Self-study: antibody substitutions against Conserved domain protein

The target is Conserved domain protein, from Clostridium; the sequence may be one domain of it: MPNKKIKEEIAMSKRELLKLFQVSQEVGLPLSTIQKHVREGKLKAKKNGREYLVTRIDLNSYLGIESNEDALKKDLEIANLKNKVKTYEYQLKNIKNMINNLDNIIEM
The starting binder is an antibody Fv, heavy chain (HC) and light chain (LC), each numbered sequentially: VH: QVQLQQSGPELEKPGASVKISCKASGYTYTFFAFNWVKQSHGKSLEWIGLITNSKGFASYNQKFRGKATLTVDKSSSTAYMDLLSLTSEDSAVYFCARSIIRSGAFAYWGSGTPVTVSS VL: DIELTQSPAIMSASPGEKVTMTCSASSSVSYVHWYQQKSGTSPKRWIYDTSNLASGVPGRFSGSGSGNSYSLTISSVEAEDDATYYCQQYNDEPITFGSGTKVEIK

Predicted structure:
């Protein structure tokens, strides 16, 4: 019984444990708001030494996600793709500027 | 396209209360927080507090505890702010704004609700 | 409370000039956000996480800084940049804004 419980906690720790600053970064709320909601019992967290750790399951409950099927993961993927699109737009603008500079040199 | 639609201008007497609404539409994310910001005549932006969209978890600027109360109706995606015991110092434009996942910045802003308190 | 001090309060610039405004925090923060507000309108997210331009923001804008000191630079101002710019920290409650830098073109 203790060995199975420990193995399950290790598996959760490896894949689903978040520090409070990581929670703050993922959900876009101030760290002090996250800390306050832990103190108020709105976000469940376990104290591990000097740190609080939040399981992915408890984070989903805080977010109001009924399914833990990656709604948050999809939102993060969308944000990442938007950033990538922005990077490509900037690169294209730089390439256009380089071409424009070469055209000016050649027209001498 | 994400939009935040705020209720119209309010004119009230000292001592009254007012309830301001902010309806979110055009979501790109499932979780966000409504933030409320006061802009007094002449420029300053003051954060009042936030409330999470699904569970209605609020957090307040201490200056506004007892003055402002934040609520949310999940089914209509509408946040509300009640301002209590109005005084002339409460005359301002009140904005709702939305933070989103991985961005702590307020990505979307409502058009603002002017509140005027006159004797 | 983390105070954000913006400087200058008001500045004038001619089209094509480079302008730089600063945001100084009373305590170290992880990053600063910037908003543009034109008269009679809502603020718009302009720069987030210190240096990332929001969608639709011209490439002439840039942000930099760390710790207590942050800046917004416009490499070559245009008439449409006439606005007030606010910095914001989102590190700790209460969330606070600077008092703004008003940029007047011409």
């Amino acid at each position: 019984m203790p060995n199975k419980k420990i193995k399950e906690e290790i598996a959760m720790s490896k894949r689903e444990l978040l520090k409070l600053f990581q929670v703050s970064q993922e959900v876009g709320l101030p760290l002090s708001t996250i800390q306050k909601h832990v103190r108020e019992g709105k976000l469940k967290a376990k104290k591990n030494g000097r740190e609080y750790l939040v399981t992915r399951i408890d984070l989903n409950s805080y977010l109001g996600i009924e399914s833990n099927e990656d709604a948050l993961k999809k939102d993060l993927e969308i944000a990442n793709l938007k950033n990538k699109v922005k990077t490509y737009e900037y690169q294209l603008k730089n390439i256009k500027n380089m071409i424009n500079n070469l055209d000016n040199i050649i027209e001498m | 396209q994400v939009q935040l639609q705020q209720s119209g201008p309010e004119l009230e007497k000292p001592g009254a209360s007012v309830k301001i609404s902010c309806k979110a539409s055009g979501y790109t994310y499932t979780f966000f927080a409504f933030n409320w910001v006061k802009q007094s005549h002449g420029k300053s932006l003051e954060w009042i507090g936030l409330i999470t969209n699904s569970k209605g978890f609020a957090s307040y600027n201490q200056k506004f505890r007892g003055k402002a109360t934040l609520t949310v109706d999940k089914s209509s995606s509408t946040a509300y702010m009640d301002l209590l015991s109005l005084t002339s110092e409460d005359s301002a434009v009140y904005f709702c704004a939305r933070s989103i996942i991985r961005s702590g910045a307020f990505a979307y802003w409502g058009s603002g609700t002017p509140v005027t308190v006159s004797s | 409370d983390i105070e954000l001090t913006q400087s200058p309060a008001i500045m004038s610039a001619s089209p094509g000039e480079k302008v730089t405004m600063t945001c100084s925090a009373s305590s170290s923060v992880s990053y600063v956000h910037w908003y543009q507000q034109k008269s009679g309108t809502s603020p718009k997210r302009w720069i987030y996480d210190t240096s990332n331009l929001a969608s639709g923001v011209p490439g002439r804008f840039s942000g930099s800084g760390s710790g207590n000191s942050y800046s917004l630079t416009i490499s070559s101002v245009e008439a449409e940049d006439d606005a007030t710019y606010y910095c914001q920290q989102y590190n700790d409650e209460p969330i606070t804004f600077g008092s703004g830098t008003k940029v007047e073109i011409k």
Nothing here was measured in a lab: the structures are computed, and each effect was called from a structure prediction model's own confidence in the interface.

Explain what LC Tyr90Asn, in CDR-L3, does to the binding of the starting antibody. It is predicted to enhance binding, so this candidate becomes the current lead. Tyr90 lies against the target's Gly28 and Leu29, whereas Asn90 makes only light contact with the target's Pro30. The contacts do not explain the gain, since a broad aromatic surface is given up for a small polar side chain.

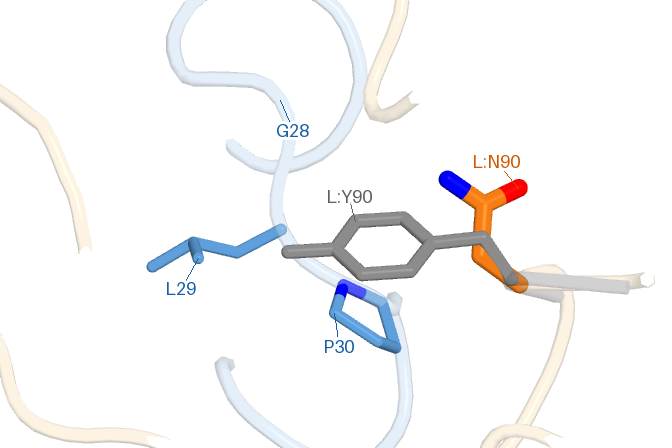
Close-up of LC Tyr90Asn, with the old side chain in gray, the new one in orange and target residues Gly28, Leu29 and Pro30 in blue. Only one of the repeated predictions is pictured each time, with dashes for its possible hydrogen bonds; only those that persist from model to model count as bonds in the text.

Is the HC Ala58Thr variant a stronger binder than the current lead? No, it is predicted to bind about as well, and the lead stays as it was. Residue 58 is in CDR-H2, where its backbone hydrogen-bonds to the target's His37. That bond is present with either residue. Since the backbone makes it, a small change of side chain may simply have little to act on.

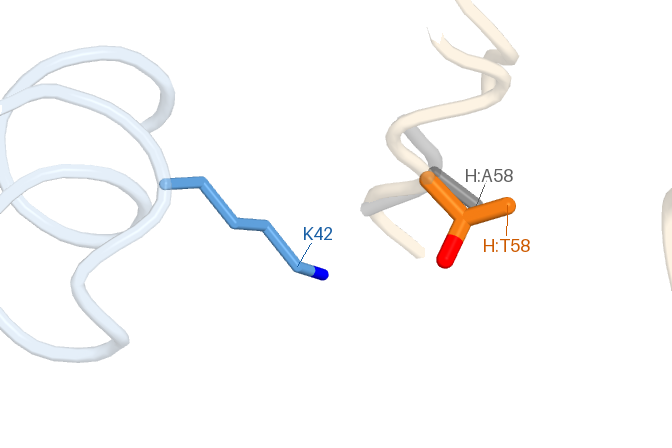
Close-up of HC Ala58Thr, with target residue Lys42.

Does HC Lys55Val, in CDR-H2, compromise recognition of the target? Yes, recognition is predicted to be badly compromised, and the substitution is dropped. In the lead, the Lys55 side chain hydrogen-bonds to the backbone of the target's Ser61, rests against Gly64 and forms a salt bridge with Glu66. With Val55 the model cannot place the binder confidently, so there are no new contacts to read. A likely reason is that valine has neither the charge nor the hydrogen-bonding group of lysine.

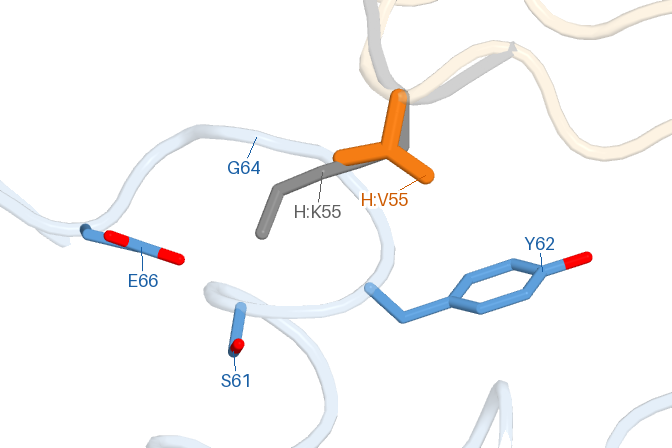
Close-up of HC Lys55Val, laid onto the earlier design's pose, with target residues Ser61, Tyr62, Gly64 and Glu66.

What is the pair LC Tyr48Met/Asn91Gln likely to do to binding? Likely enhance it, by the model's prediction, and both substitutions are carried into a new lead. Framework residue Tyr48 hydrogen-bonds to the target's Lys86, and Met48 has no lasting contact. In CDR-L3, Asn91 only brushes the target's Pro30, Leu31 and Ser32, while Gln91 gains a backbone-to-backbone hydrogen bond with Leu31. The salt bridge from HC Lys55 to Glu66 also disappears. The new bond may help, but the two changes arrive together and neither can be credited alone.

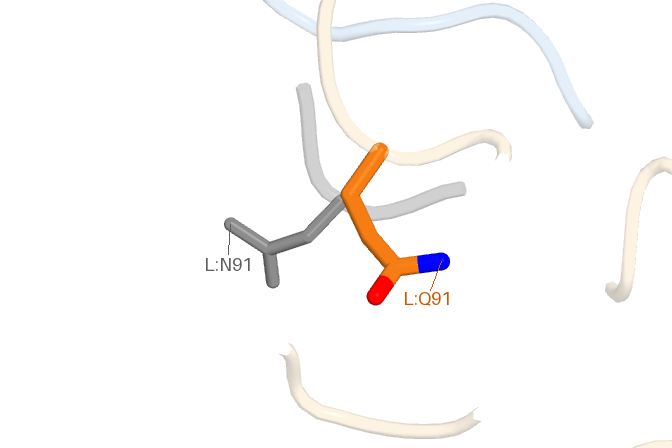
Close-up of LC Asn91Gln, where no target residue is close enough to be drawn.

Would the HC Thr30Val variant outcompete the current lead for the target? No, it would plausibly lose, and by a wide predicted margin; the lead is kept. Thr30, in CDR-H1, lightly contacts the target's Ile65, Ala71 and Asp75. Val30 has no steady contact, and the whole pose shifts: HC Tyr29 leaves Ile78 and HC Phe31 leaves Leu29. Valine is close to threonine in size but lacks its hydroxyl, so the lost polarity may matter here.

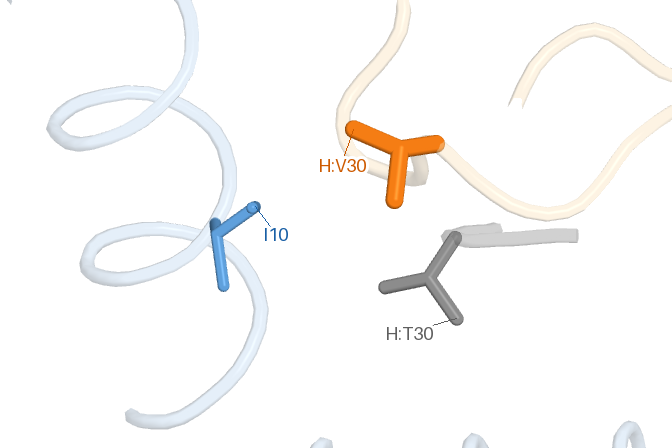
Close-up of HC Thr30Val, with the old binder laid onto the new pose and target residue Ile10.

Does the pair HC Thr52Leu/LC Asn90Ser weaken binding? Yes, it is predicted to, and neither substitution is kept. In CDR-H2, Thr52 grazes the target's Leu29 and Tyr62, and Leu52 sits firmly against both. In CDR-L3, Ser90 keeps the same slight contacts with Leu29 and Pro30 that Asn90 has. HC Lys55 even gains a hydrogen bond to Ser61. The listed contacts grow while the prediction falls, so they do not explain the result, nor show which change is responsible.

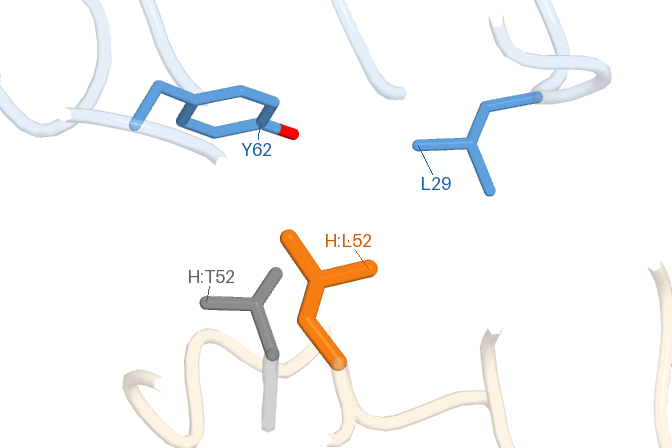
Close-up of HC Thr52Leu, with target residues Leu29 and Tyr62.

Explain what HC Ala33Phe, in CDR-H1, does to the binding of the current lead. It is predicted to impair binding severely, and the lead is unchanged. Ala33 makes a slight contact with the target's Leu29. Phe33 finds no stable partner, the pose moves, and neighboring HC Phe31 loses its own packing against Leu29. The likeliest reason is size: a large ring replaces a single methyl group at a place that may have no room for it.

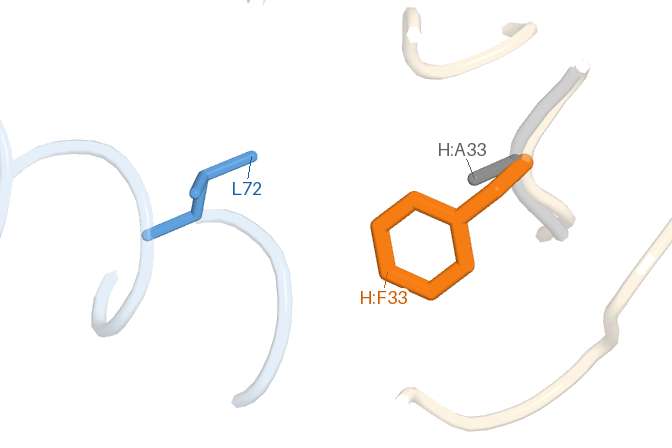
Close-up of HC Ala33Phe, with the old binder laid onto the new pose and target residue Leu72.

Is the HC Ala58Met variant a stronger binder? No, it is predicted to be a weaker one, and Ala58 stays. As with Thr58, the backbone hydrogen bond to the target's His37 survives. What goes is the packing of HC Leu50, also in CDR-H2, against Leu29. Methionine is longer than alanine or threonine, so its bulk may disturb the neighborhood without earning a contact of its own.

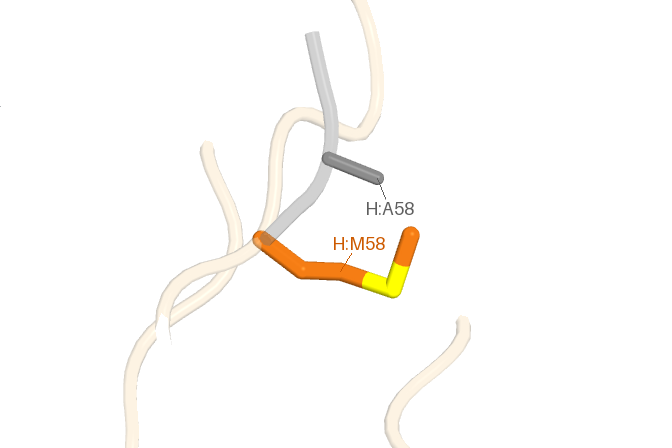
Close-up of HC Ala58Met, where no target residue is close enough to be drawn.

Does the pair HC Ala33Gln/LC Asn90Asp compromise recognition of the target? Yes, recognition is predicted to be strongly compromised, and both are discarded. Before the change, Ala33 lightly meets the target's Leu29, and Asn90 lightly meets Leu29 and Pro30. Afterwards the model offers no reliable placement. Gln33, like Phe33, is much larger than alanine, which may contribute, but the new negative charge at LC 90 arrives with it and the two effects cannot be separated.

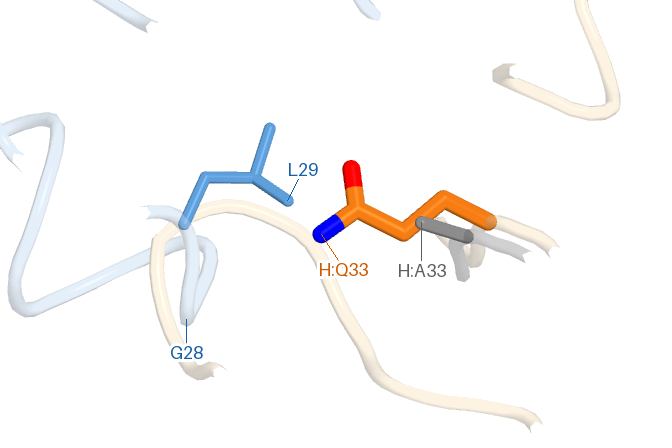
Close-up of HC Ala33Gln, laid onto the earlier design's pose, with target residues Gly28 and Leu29.

What is HC Phe31Tyr, in CDR-H1, likely to do to binding? Likely diminish it, according to the prediction, so Phe31 remains. Phe31 packs among the target's Val27, Leu29 and Leu63. Tyr31 holds on to Leu63 alone, and HC Tyr29 loses Ile78. The ring is retained, so the added hydroxyl, a polar group facing a greasy patch, is the probable cause.

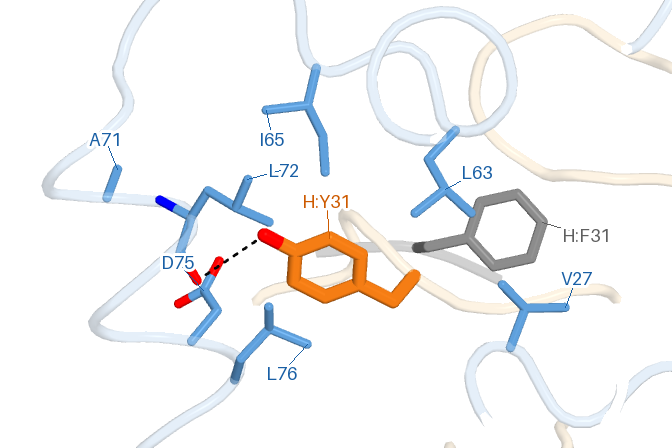
Close-up of HC Phe31Tyr, with target residues Val27, Leu63, Ile65, Ala71, Leu72, Asp75 and Leu76.

Would the HC Ser59Ala/Ile100Met variant outcompete the current lead? No, it would plausibly lose by a large predicted margin, and the lead stands. In CDR-H2, Ser59 hydrogen-bonds to the target's Lys36, while Ala59 only skims Leu72. In CDR-H3, Ile100 touches Val27 and Gly28 slightly, while Met100 packs against Val27 and Leu63. The pose shifts, costing HC Tyr29 its contact with Ile78, HC Phe31 its contact with Leu29 and HC Leu50 its contact with Thr33. Alanine cannot replace serine's hydrogen bond, which may be part of the cause, though the pair was tried only together.

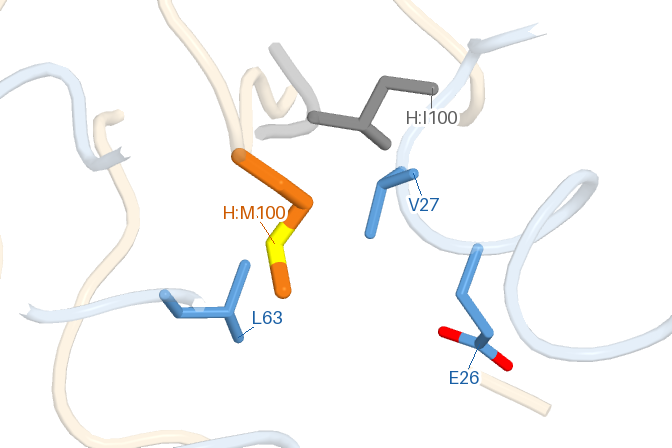
Close-up of HC Ile100Met, with the old binder laid onto the new pose and target residues Glu26, Val27 and Leu63.

Does the pair HC Ser54Tyr/Ser59Tyr, both in CDR-H2, weaken binding? Yes, markedly, by prediction, and both serines are retained. Ser54 sits lightly near the target's Leu63 and Gly64, and Ser59 hydrogen-bonds to Lys36. With two tyrosines, no trustworthy pose emerges. Two bulky rings in place of two small side chains may crowd this surface, but the result does not say which one does the harm.

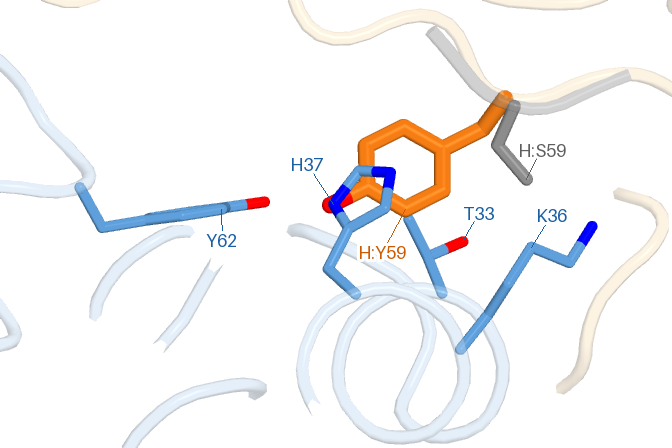
Close-up of HC Ser59Tyr, laid onto the earlier design's pose, with target residues Thr33, Lys36, His37 and Tyr62.

Explain what the pair HC Phe57Asp/LC Asp92Gln does to the binding of the current lead. It is predicted to impair binding greatly, and neither is adopted. Phe57, in CDR-H2, packs against the target's Lys42 and Tyr62, and Asp92, in CDR-L3, hydrogen-bonds to Ser32. The model gives no dependable pose for the variant. Aspartate lacks phenylalanine's broad aromatic face, a plausible loss, but the share due to Gln92 is unknown.

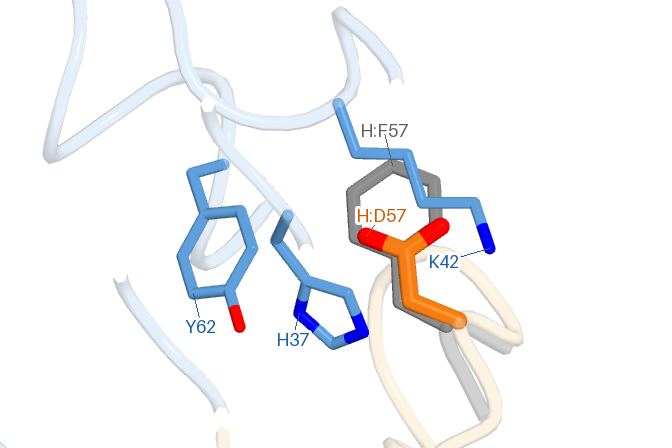
Close-up of HC Phe57Asp, laid onto the earlier design's pose, with target residues His37, Lys42 and Tyr62.

Is the HC Tyr29Phe variant, changed in CDR-H1, a stronger binder? No, it is predicted to be a much weaker one, and Tyr29 is kept. Tyr29 packs against the target's Ile78; Phe29 has no lasting contact. HC Phe31 loses Leu29 and Leu63, while HC Phe32 picks up Leu63. Only a hydroxyl separates the two side chains, so that polar group seems to matter, although the contacts do not show how.

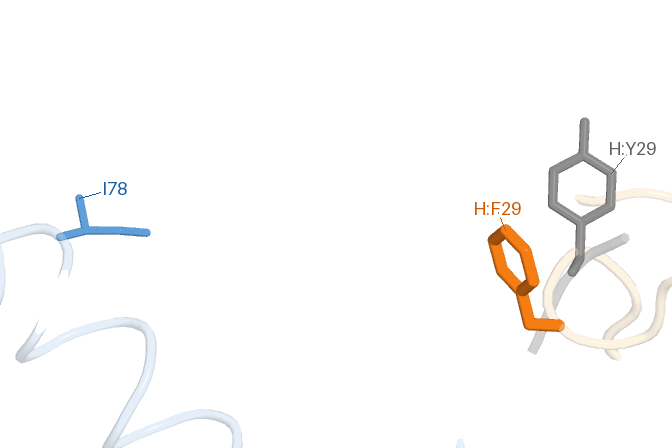
Close-up of HC Tyr29Phe, with target residue Ile78.

Does LC Glu93Phe, in CDR-L3, compromise recognition of the target? Yes, recognition is predicted to be heavily compromised, and Glu93 stays. Glu93 forms a salt bridge with the target's Lys36, hydrogen-bonds to Thr33, lies against Pro30 and Thr33, and hydrogen-bonds through its backbone to Ser32. With Phe93, no credible pose is found. Phenylalanine is uncharged and cannot pair with Lys36, which is the likely reason.

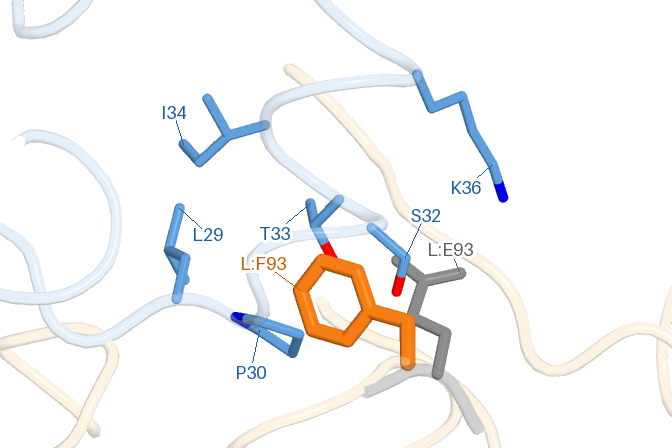
Close-up of LC Glu93Phe, laid onto the earlier design's pose, with target residues Leu29, Pro30, Ser32, Thr33, Ile34 and Lys36.

What is HC Ser59Gln likely to do to binding? Likely diminish it, and strongly, by prediction; Ser59 remains. The hydrogen bond from Ser59 to the target's Lys36 is exchanged for one from Gln59 to His37, with added packing on Thr33 and His37. Yet the pose shifts, and HC Tyr29 loses Ile78, HC Leu50 loses Thr33 and the backbone of HC Ala58 loses His37. Glutamine can still hydrogen-bond, so its greater size may be what upsets the fit.

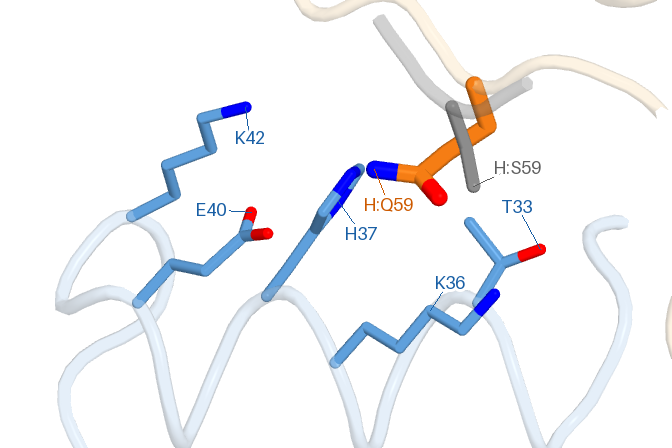
Close-up of HC Ser59Gln, with target residues Thr33, Lys36, His37, Glu40 and Lys42.

The best design overall is therefore the starting antibody with LC Tyr48Met, Tyr90Asn and Asn91Gln. It is predicted to bind far better than the start, though the model is only moderately confident in its interface: VH: QVQLQQSGPELEKPGASVKISCKASGYTYTFFAFNWVKQSHGKSLEWIGLITNSKGFASYNQKFRGKATLTVDKSSSTAYMDLLSLTSEDSAVYFCARSIIRSGAFAYWGSGTPVTVSS VL: DIELTQSPAIMSASPGEKVTMTCSASSSVSYVHWYQQKSGTSPKRWIMDTSNLASGVPGRFSGSGSGNSYSLTISSVEAEDDATYYCQQNQDEPITFGSGTKVEIK

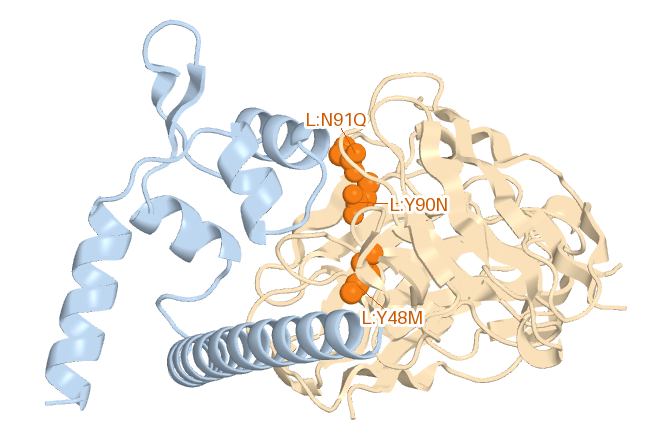
The whole final complex, with the target in pale blue, the binder in pale orange and the side chains that differ from the start as orange spheres.

What does this target want from a binder? The predictions favor a greasy CDR-H1 contact, with Phe31 against the target's Val27, Leu29 and Leu63, and with Tyr29 and Thr30 keeping their hydroxyls. They favor a small residue at HC 33: phenylalanine alone does badly there, and glutamine does badly alongside another change. In CDR-H2, they favor lysine at 55, a small side chain at 58 and serine at 59, where alanine and tyrosine fail in pairs and glutamine fails alone. Phe57 probably belongs there too, though it was tested only with a second change. In CDR-L3, an acid at 93 suits the target's Lys36, and asparagine is preferred to tyrosine at 90. Gln91 arrived with Met48, so their separate worth is open. The main things to avoid are bulk at HC 33, 58 and 59, loss of charge at HC 55 or LC 93, and an added hydroxyl at HC 31. Extra contacts alone are no guarantee of a better prediction.